Side-chain changes in a minibinder against the archaeal UPF0147 protein MMALV_00410

The binder covered a helical surface of MMALV_00410, a UPF0147 protein from Archaea, where a tryptophan and several aliphatic side chains lay among polar and charged residues. All structures and outcomes described here were computed, and none was confirmed by experiment.

Target sequence: MADKIKQIADAMDMLAEDTSVPRNIRKGATDAKARLLDTKDAMDVRCAGAINILDDLANDPNIPLQARTLIWQIISQLETVAKGN

Starting design, a 94-residue minibinder: SGPKETVTFKLQKGDDFEKMVEVAQVLDDLRKKGKINRYQVRRLATFVFNSHEAVNEGDKGAVDEILEEIKAEFPEFEISAEVDGDELTITITV

The binder's first helix lay along the target from Leu65 to Gln73. Its second helix crossed the target's Trp72, with Asp55 and Asn59 on one side and Ser76 and Glu79 on the other, and its third reached the target's Lys83. Each mutant of the binder was compared with the reference, meaning the best design up to that point, which was initially the starting design.

R42I, in the second helix, scored far below the reference. Arg42 had formed salt bridges with the target's Asp55 and Glu79 while resting against Trp72 and Ile75. Isoleucine still touched Asp55, Trp72 and Ile75 but could form neither bridge, and the binder's Thr46 lost contact with Ile75. Nonpolar packing alone appeared to be a poor substitute for a positive charge between two carboxylates.

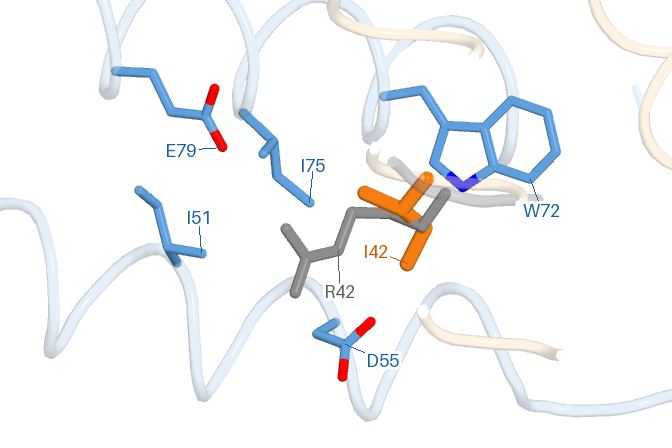
R42I, with the old side chain in gray, the new one in orange, and target residues including Asp55, Trp72 and Glu79 in blue. Throughout, dashed lines are the polar contacts of just the one model drawn; the discussion ignores those that don't recur across predictions.

With R43A, one position along, predicted affinity fell. Arg43 had supplied another salt bridge to the target's Glu79, whereas alanine made no lasting contact. The binder's Asn50 gained a hydrogen bond to the target's Ser76, which apparently did not make up for the missing charge pair.

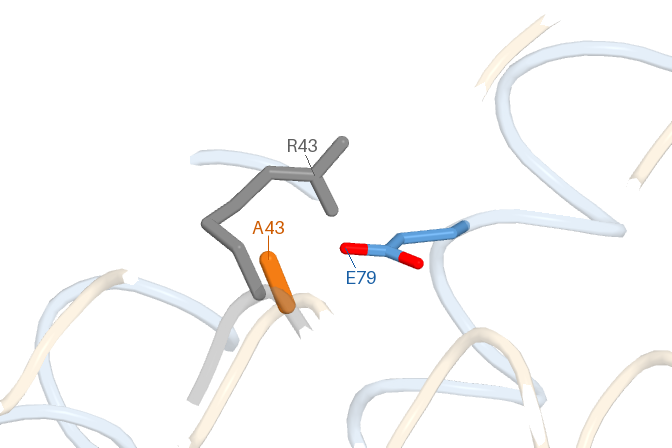
R43A beside the target's Glu79.

F17V, in the first helix, came out far behind in the prediction. The phenylalanine ring had covered the target's Gln66, Thr69, Leu70 and Gln73. The mutant could not be placed reliably on the target, so loss of that broad contact was a plausible cause that could not be checked.

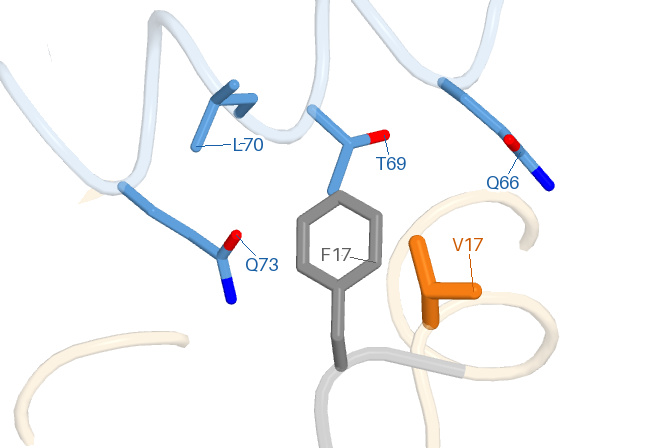
F17V with the target's Gln66, Thr69, Leu70 and Gln73.

Predicted affinity fell sharply with F49W, in the second helix. Phe49 had sat against the target's Thr69, Trp72 and Gln73, and the mutant had no well-defined binding position. Since tryptophan is also aromatic, the likely difficulty was fitting its larger ring system into the same space.

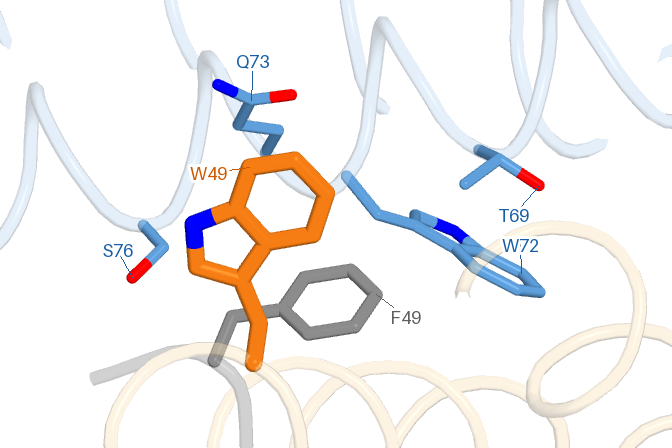
F49W among the target's Thr69, Trp72, Gln73 and Ser76.

I66Y, in the third helix, came out ahead in the prediction and became the reference. Isoleucine had made no stable contact, while the longer tyrosine just grazed the target's Thr80 and Lys83. The binder's Asn50 also gained a hydrogen bond to the backbone of the target's Ser76. A ring with a polar tip may suit this edge of the interface, although such light contact explained the gain only in part.

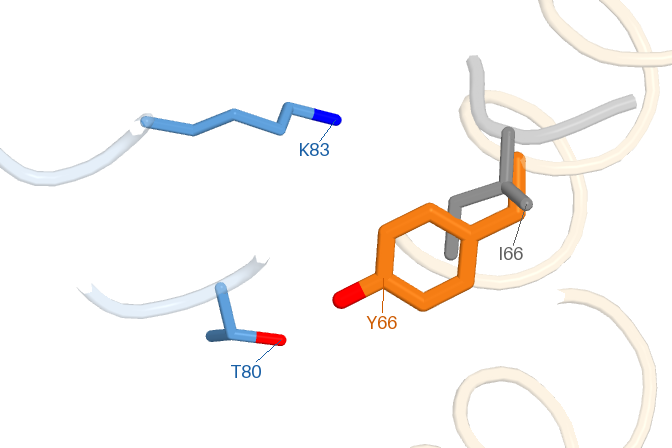
I66Y near the target's Thr80 and Lys83.

T46H, in the second helix, scored far below the new reference. Thr46 had fitted against the target's Ile75 and Ser76 and hydrogen-bonded to Glu79. No dependable complex was predicted with histidine, whose ring may have been too bulky for a spot occupied by a short polar side chain.

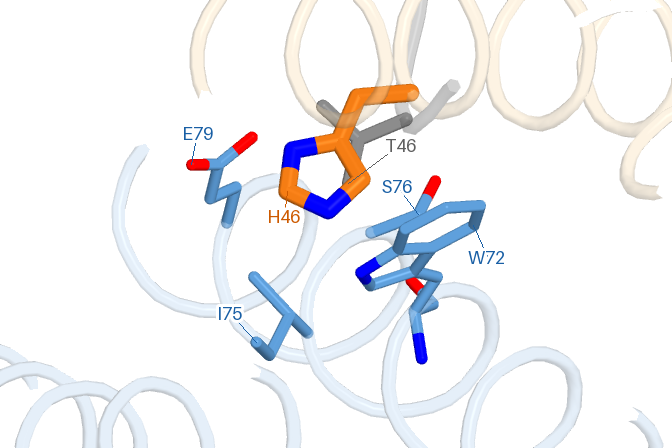
T46H facing the target's Trp72, Ile75, Ser76 and Glu79.

R42Q brought a large fall in predicted affinity. Glutamine kept contact with the target's Trp72 but gave up Ile75 and the salt bridges to Asp55 and Glu79. A neutral polar residue thus fared much as isoleucine had, again suggesting a need for arginine's charge and reach.

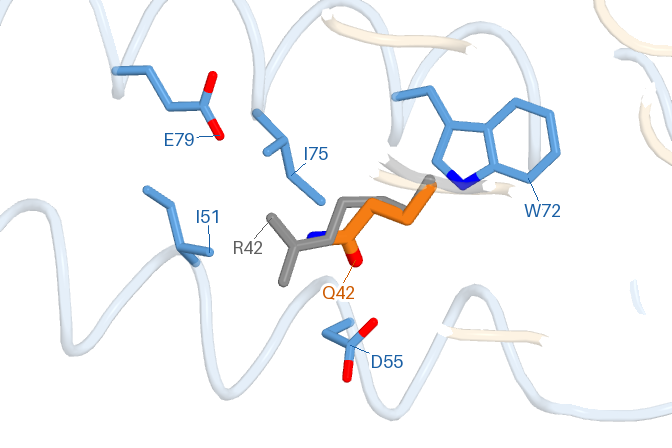
R42Q with the target's Asp55, Trp72, Ile75 and Glu79.

The double mutant V41A and A62L scored above the reference, and both mutations were carried forward with I66Y. In the second helix, Ala41 touched the target's Trp72 as valine had, while position 62 in the third helix made no consistent target contact before or after. The binder's Asn50 gained a hydrogen bond to the target's Glu79, and Phe49 lost contact with the target's Thr69. The helices may have settled a little differently, but neither mutation could be credited alone.

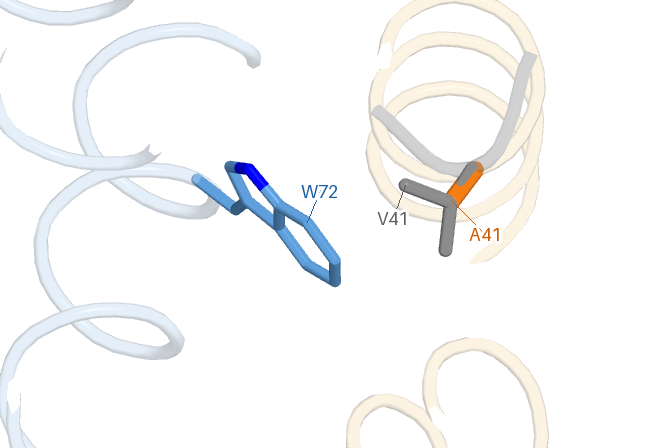
V41A next to the target's Trp72.

Together, F17Y and E69D came out behind in the prediction. Tyr17 lay against the target's Thr69, Leu70 and Gln73 and hydrogen-bonded to the backbone of Gln66 and Leu70. In the binder's third helix, Asp69 retained the salt bridge to the target's Lys83. These contacts offered no clear explanation, and the cost could have come from accommodating the hydroxyl, shortening the acid, or both.

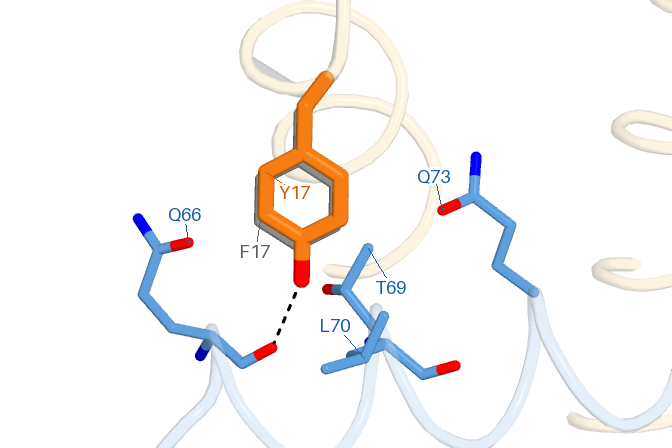
F17Y alongside the target's Gln66, Thr69, Leu70 and Gln73.

When F17Q was combined with T46H, predicted affinity fell steeply. Gln17 replaced the ring's packing with a hydrogen bond to the target's Gln73. His46 kept the target's Ser76 and Glu79 as partners but lost Ile75. The binder's Asn50 also let go of Ser76 and Glu79, and its Arg31 approached the like-charged Arg68 of the target. Histidine had already scored poorly alone, so the glutamine's share was uncertain.

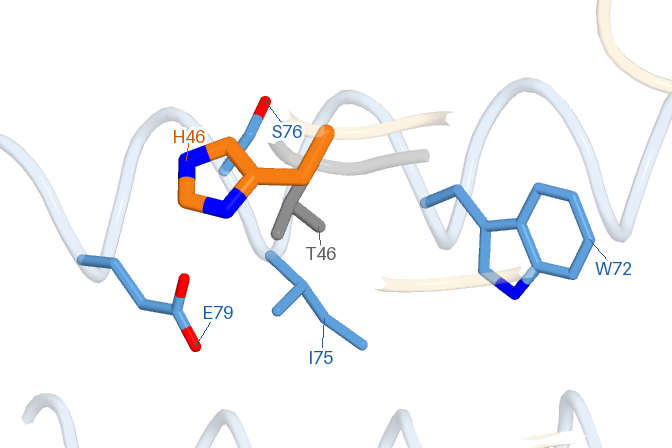
T46H with the target's Trp72, Ile75, Ser76 and Glu79.

D29N, in the first helix, scored about level with the reference and was not kept. Neither aspartate nor asparagine held a contact with the target, which probably explained why removing the charge mattered so little.

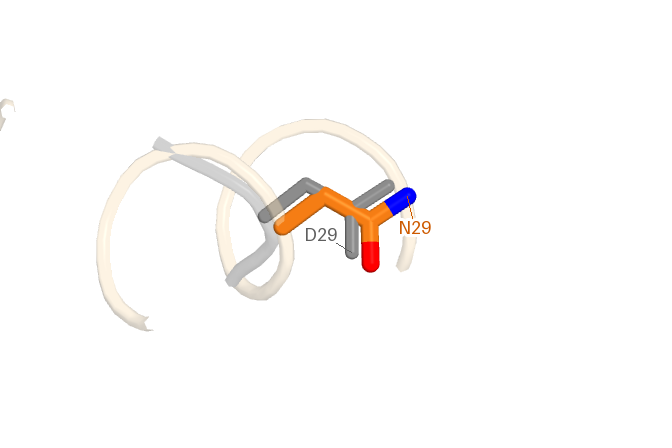
D29N, with no target residue near enough to be drawn.

R42I, now made in the design carrying I66Y, V41A and A62L, again came out far behind in the prediction. Of arginine's partners on the target, only Trp72 remained, and the binder's Ala41 and Thr46 lost contacts too. The binder's Arg38 picked up a salt bridge to the target's Asp55 and a hydrogen bond to Asn59, but this apparently could not replace an arginine spanning Asp55 and Glu79.

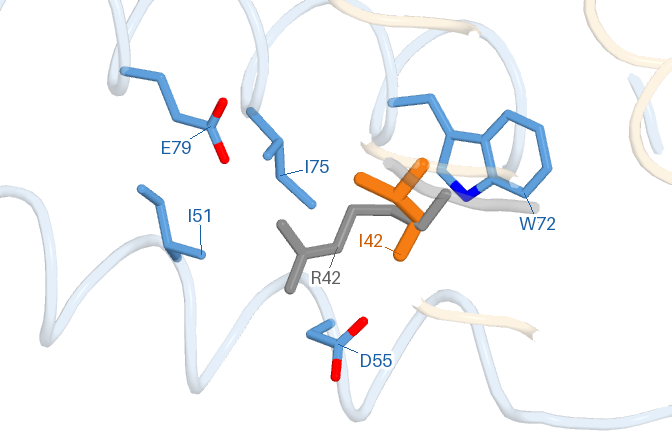
R42I among the target's Ile51, Asp55, Trp72, Ile75 and Glu79.

A24V, in the first helix, scored below the reference. Alanine had nestled against the target's Thr69 and Trp72, and valine reached Leu65 and Arg68 as well. On the neighbouring binder helix, however, Thr46 lost its contacts with the target's Ile75 and Glu79. The added bulk may have acted as a wedge, gaining local contact at the expense of the fit elsewhere.

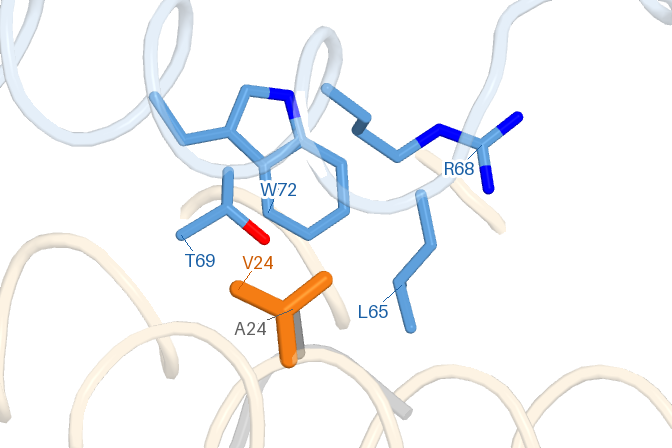
A24V facing the target's Leu65, Arg68, Thr69 and Trp72.

Pairing F17D with D28P, both in the first helix, produced a large fall in predicted affinity. Asp17 held none of the ring's contacts. Pro28 touched the target's Arg68 and Trp72 but lacked the salt bridge that Asp28 had made to Arg68. New contacts appeared along this helix, while the binder's Ala41 and Arg42 parted from the target's Trp72. Lost packing, a lost charge pair and proline's tendency to distort helices could all have contributed.

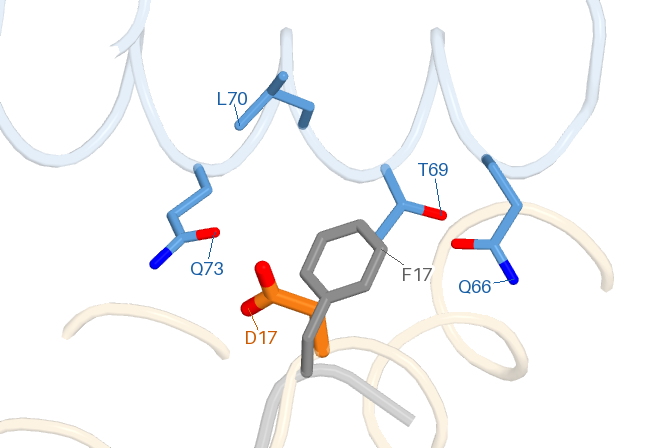
F17D near the target's Gln66, Thr69, Leu70 and Gln73.

The mutant carrying D28Q and R42F scored far below the reference, and its placement on the target was unresolved. The mutations removed the charges that had paired with the target's Arg68, Asp55 and Glu79. Earlier results suggested that losing Arg42 could have been enough, leaving the effect of Gln28 unknown.

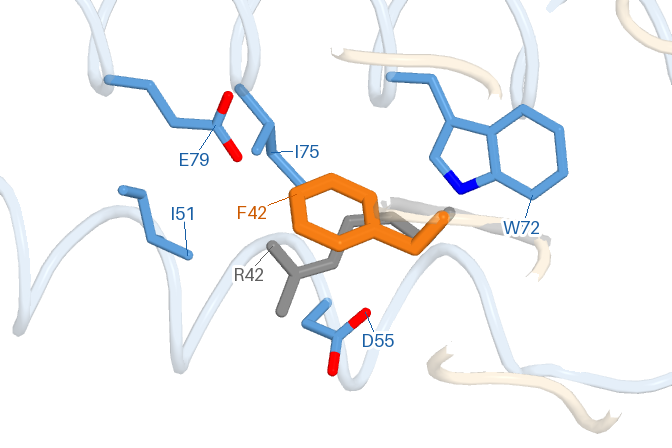
R42F laid onto the earlier design's pose, with the target's Asp55, Trp72, Ile75 and Glu79.

Predicted affinity fell with A41I. Isoleucine touched the target's Trp72, as alanine had, and the binder's Arg42 and Phe49 gained some packing. However, Asn50 lost its hydrogen bond to the target's Glu79, and the binder's Arg31 drew close to the target's Arg68. That hydrogen bond had appeared in the mutant containing V41A, consistent with a small residue here helping the second helix to seat.

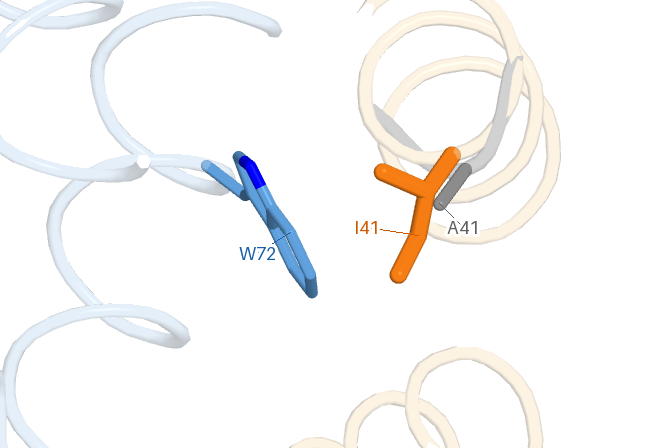
A41I beside the target's Trp72.

F17T with R38Q left predicted affinity essentially unchanged, and neither mutation was retained. Thr17 only brushed the target's Gln73, which the binder's Met20 now also contacted. In the second helix, Arg38 had simply leaned on the target's Asn59, whereas Gln38 added hydrogen bonds to Asn59 and the backbone of Ala58. A gain at position 38 may have offset a loss at 17, though neither mutation was tested separately.

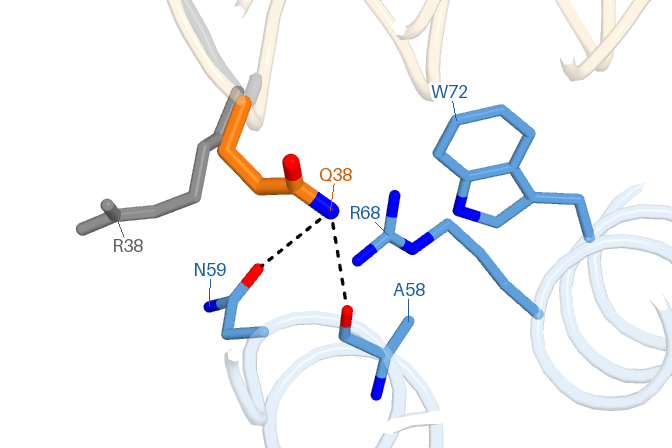
R38Q with the target's Ala58, Asn59, Arg68 and Trp72.

With R38Y, predicted affinity rose, and this mutant became the reference. Where arginine had touched only the target's Asn59, tyrosine lay against Asp55, Ala58, Asn59 and Trp72. It also hydrogen-bonded to Trp72 and to both the side chain and backbone of Asp55. A flat ring ending in a hydroxyl seemed well matched to this partly polar patch. Elsewhere, the binder's Phe17 and Met20 gained contact with the target's Gln73, while Ala41 left the target's Trp72 and Arg31 neared its Arg68.

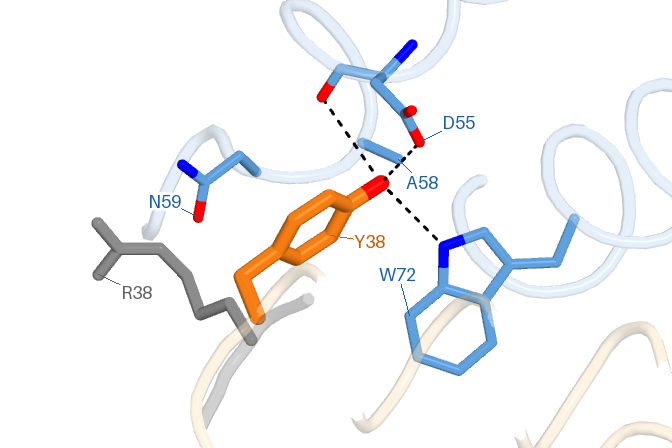
R38Y among the target's Asp55, Ala58, Asn59 and Trp72.

F17R together with D28T came out far behind in the prediction. The pair removed both the ring covering the target's Gln66, Thr69, Leu70 and Gln73 and the salt bridge to Arg68. No reliable arrangement of the complex emerged, perhaps because the first helix had lost its hold at two separate points.

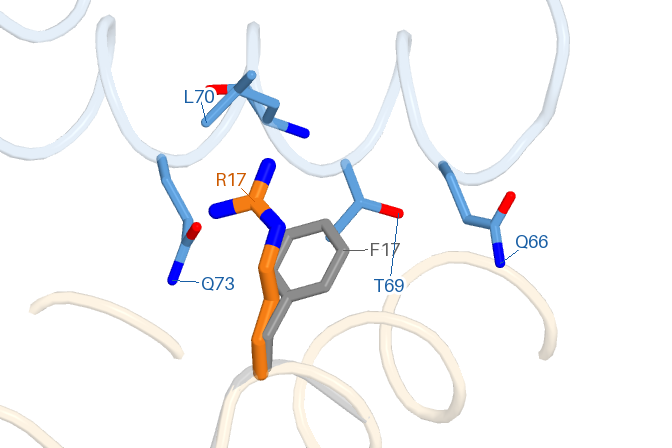
F17R laid onto the earlier design's pose, with the target's Gln66, Thr69, Leu70 and Gln73.

The best design overall carried R38Y, V41A, A62L and I66Y. It scored far above the starting design, and its interface was predicted with confidence.

Final sequence: SGPKETVTFKLQKGDDFEKMVEVAQVLDDLRKKGKINYYQARRLATFVFNSHEAVNEGDKGLVDEYLEEIKAEFPEFEISAEVDGDELTITITV

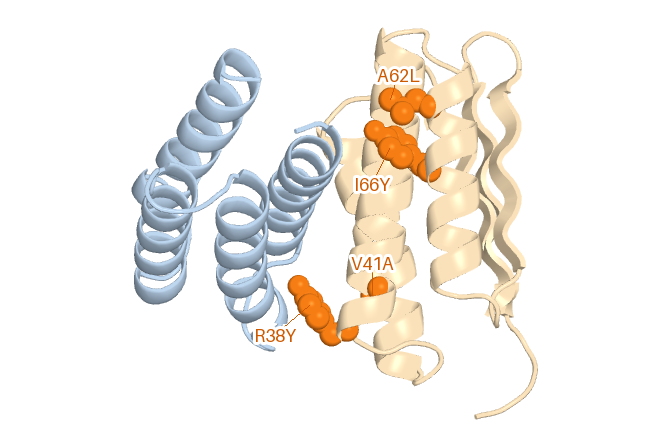
The final complex, with the target in pale blue, the binder in pale orange and the side chains that differ from the start as orange spheres.

Against this target, the predictions favored a binder that surrounded Trp72 and paired with the charges around it. The clearest preference was for the binder's Arg42, bridging the target's Asp55 and Glu79, with support from Arg43. The binder also retained acids at positions 28 and 69, opposite the target's Arg68 and Lys83, although neither was changed in isolation. The preferred aromatic residues on the binder were tyrosine at 38 for combined packing and hydrogen bonding, phenylalanine at 17 and 49 for coverage around the target's Gln73, and tyrosine at 66 on the rim.

Where the helices met closely, the predictions favored small binder residues, namely alanine at 24 and 41 and threonine at 46. They argued against adding bulk at those positions or at 49, against neutral replacements for Arg42 or Arg43, and in most settings against replacing Phe17. An added contact was a poor guide to predicted affinity when it came with the loss of a salt bridge or of packing elsewhere.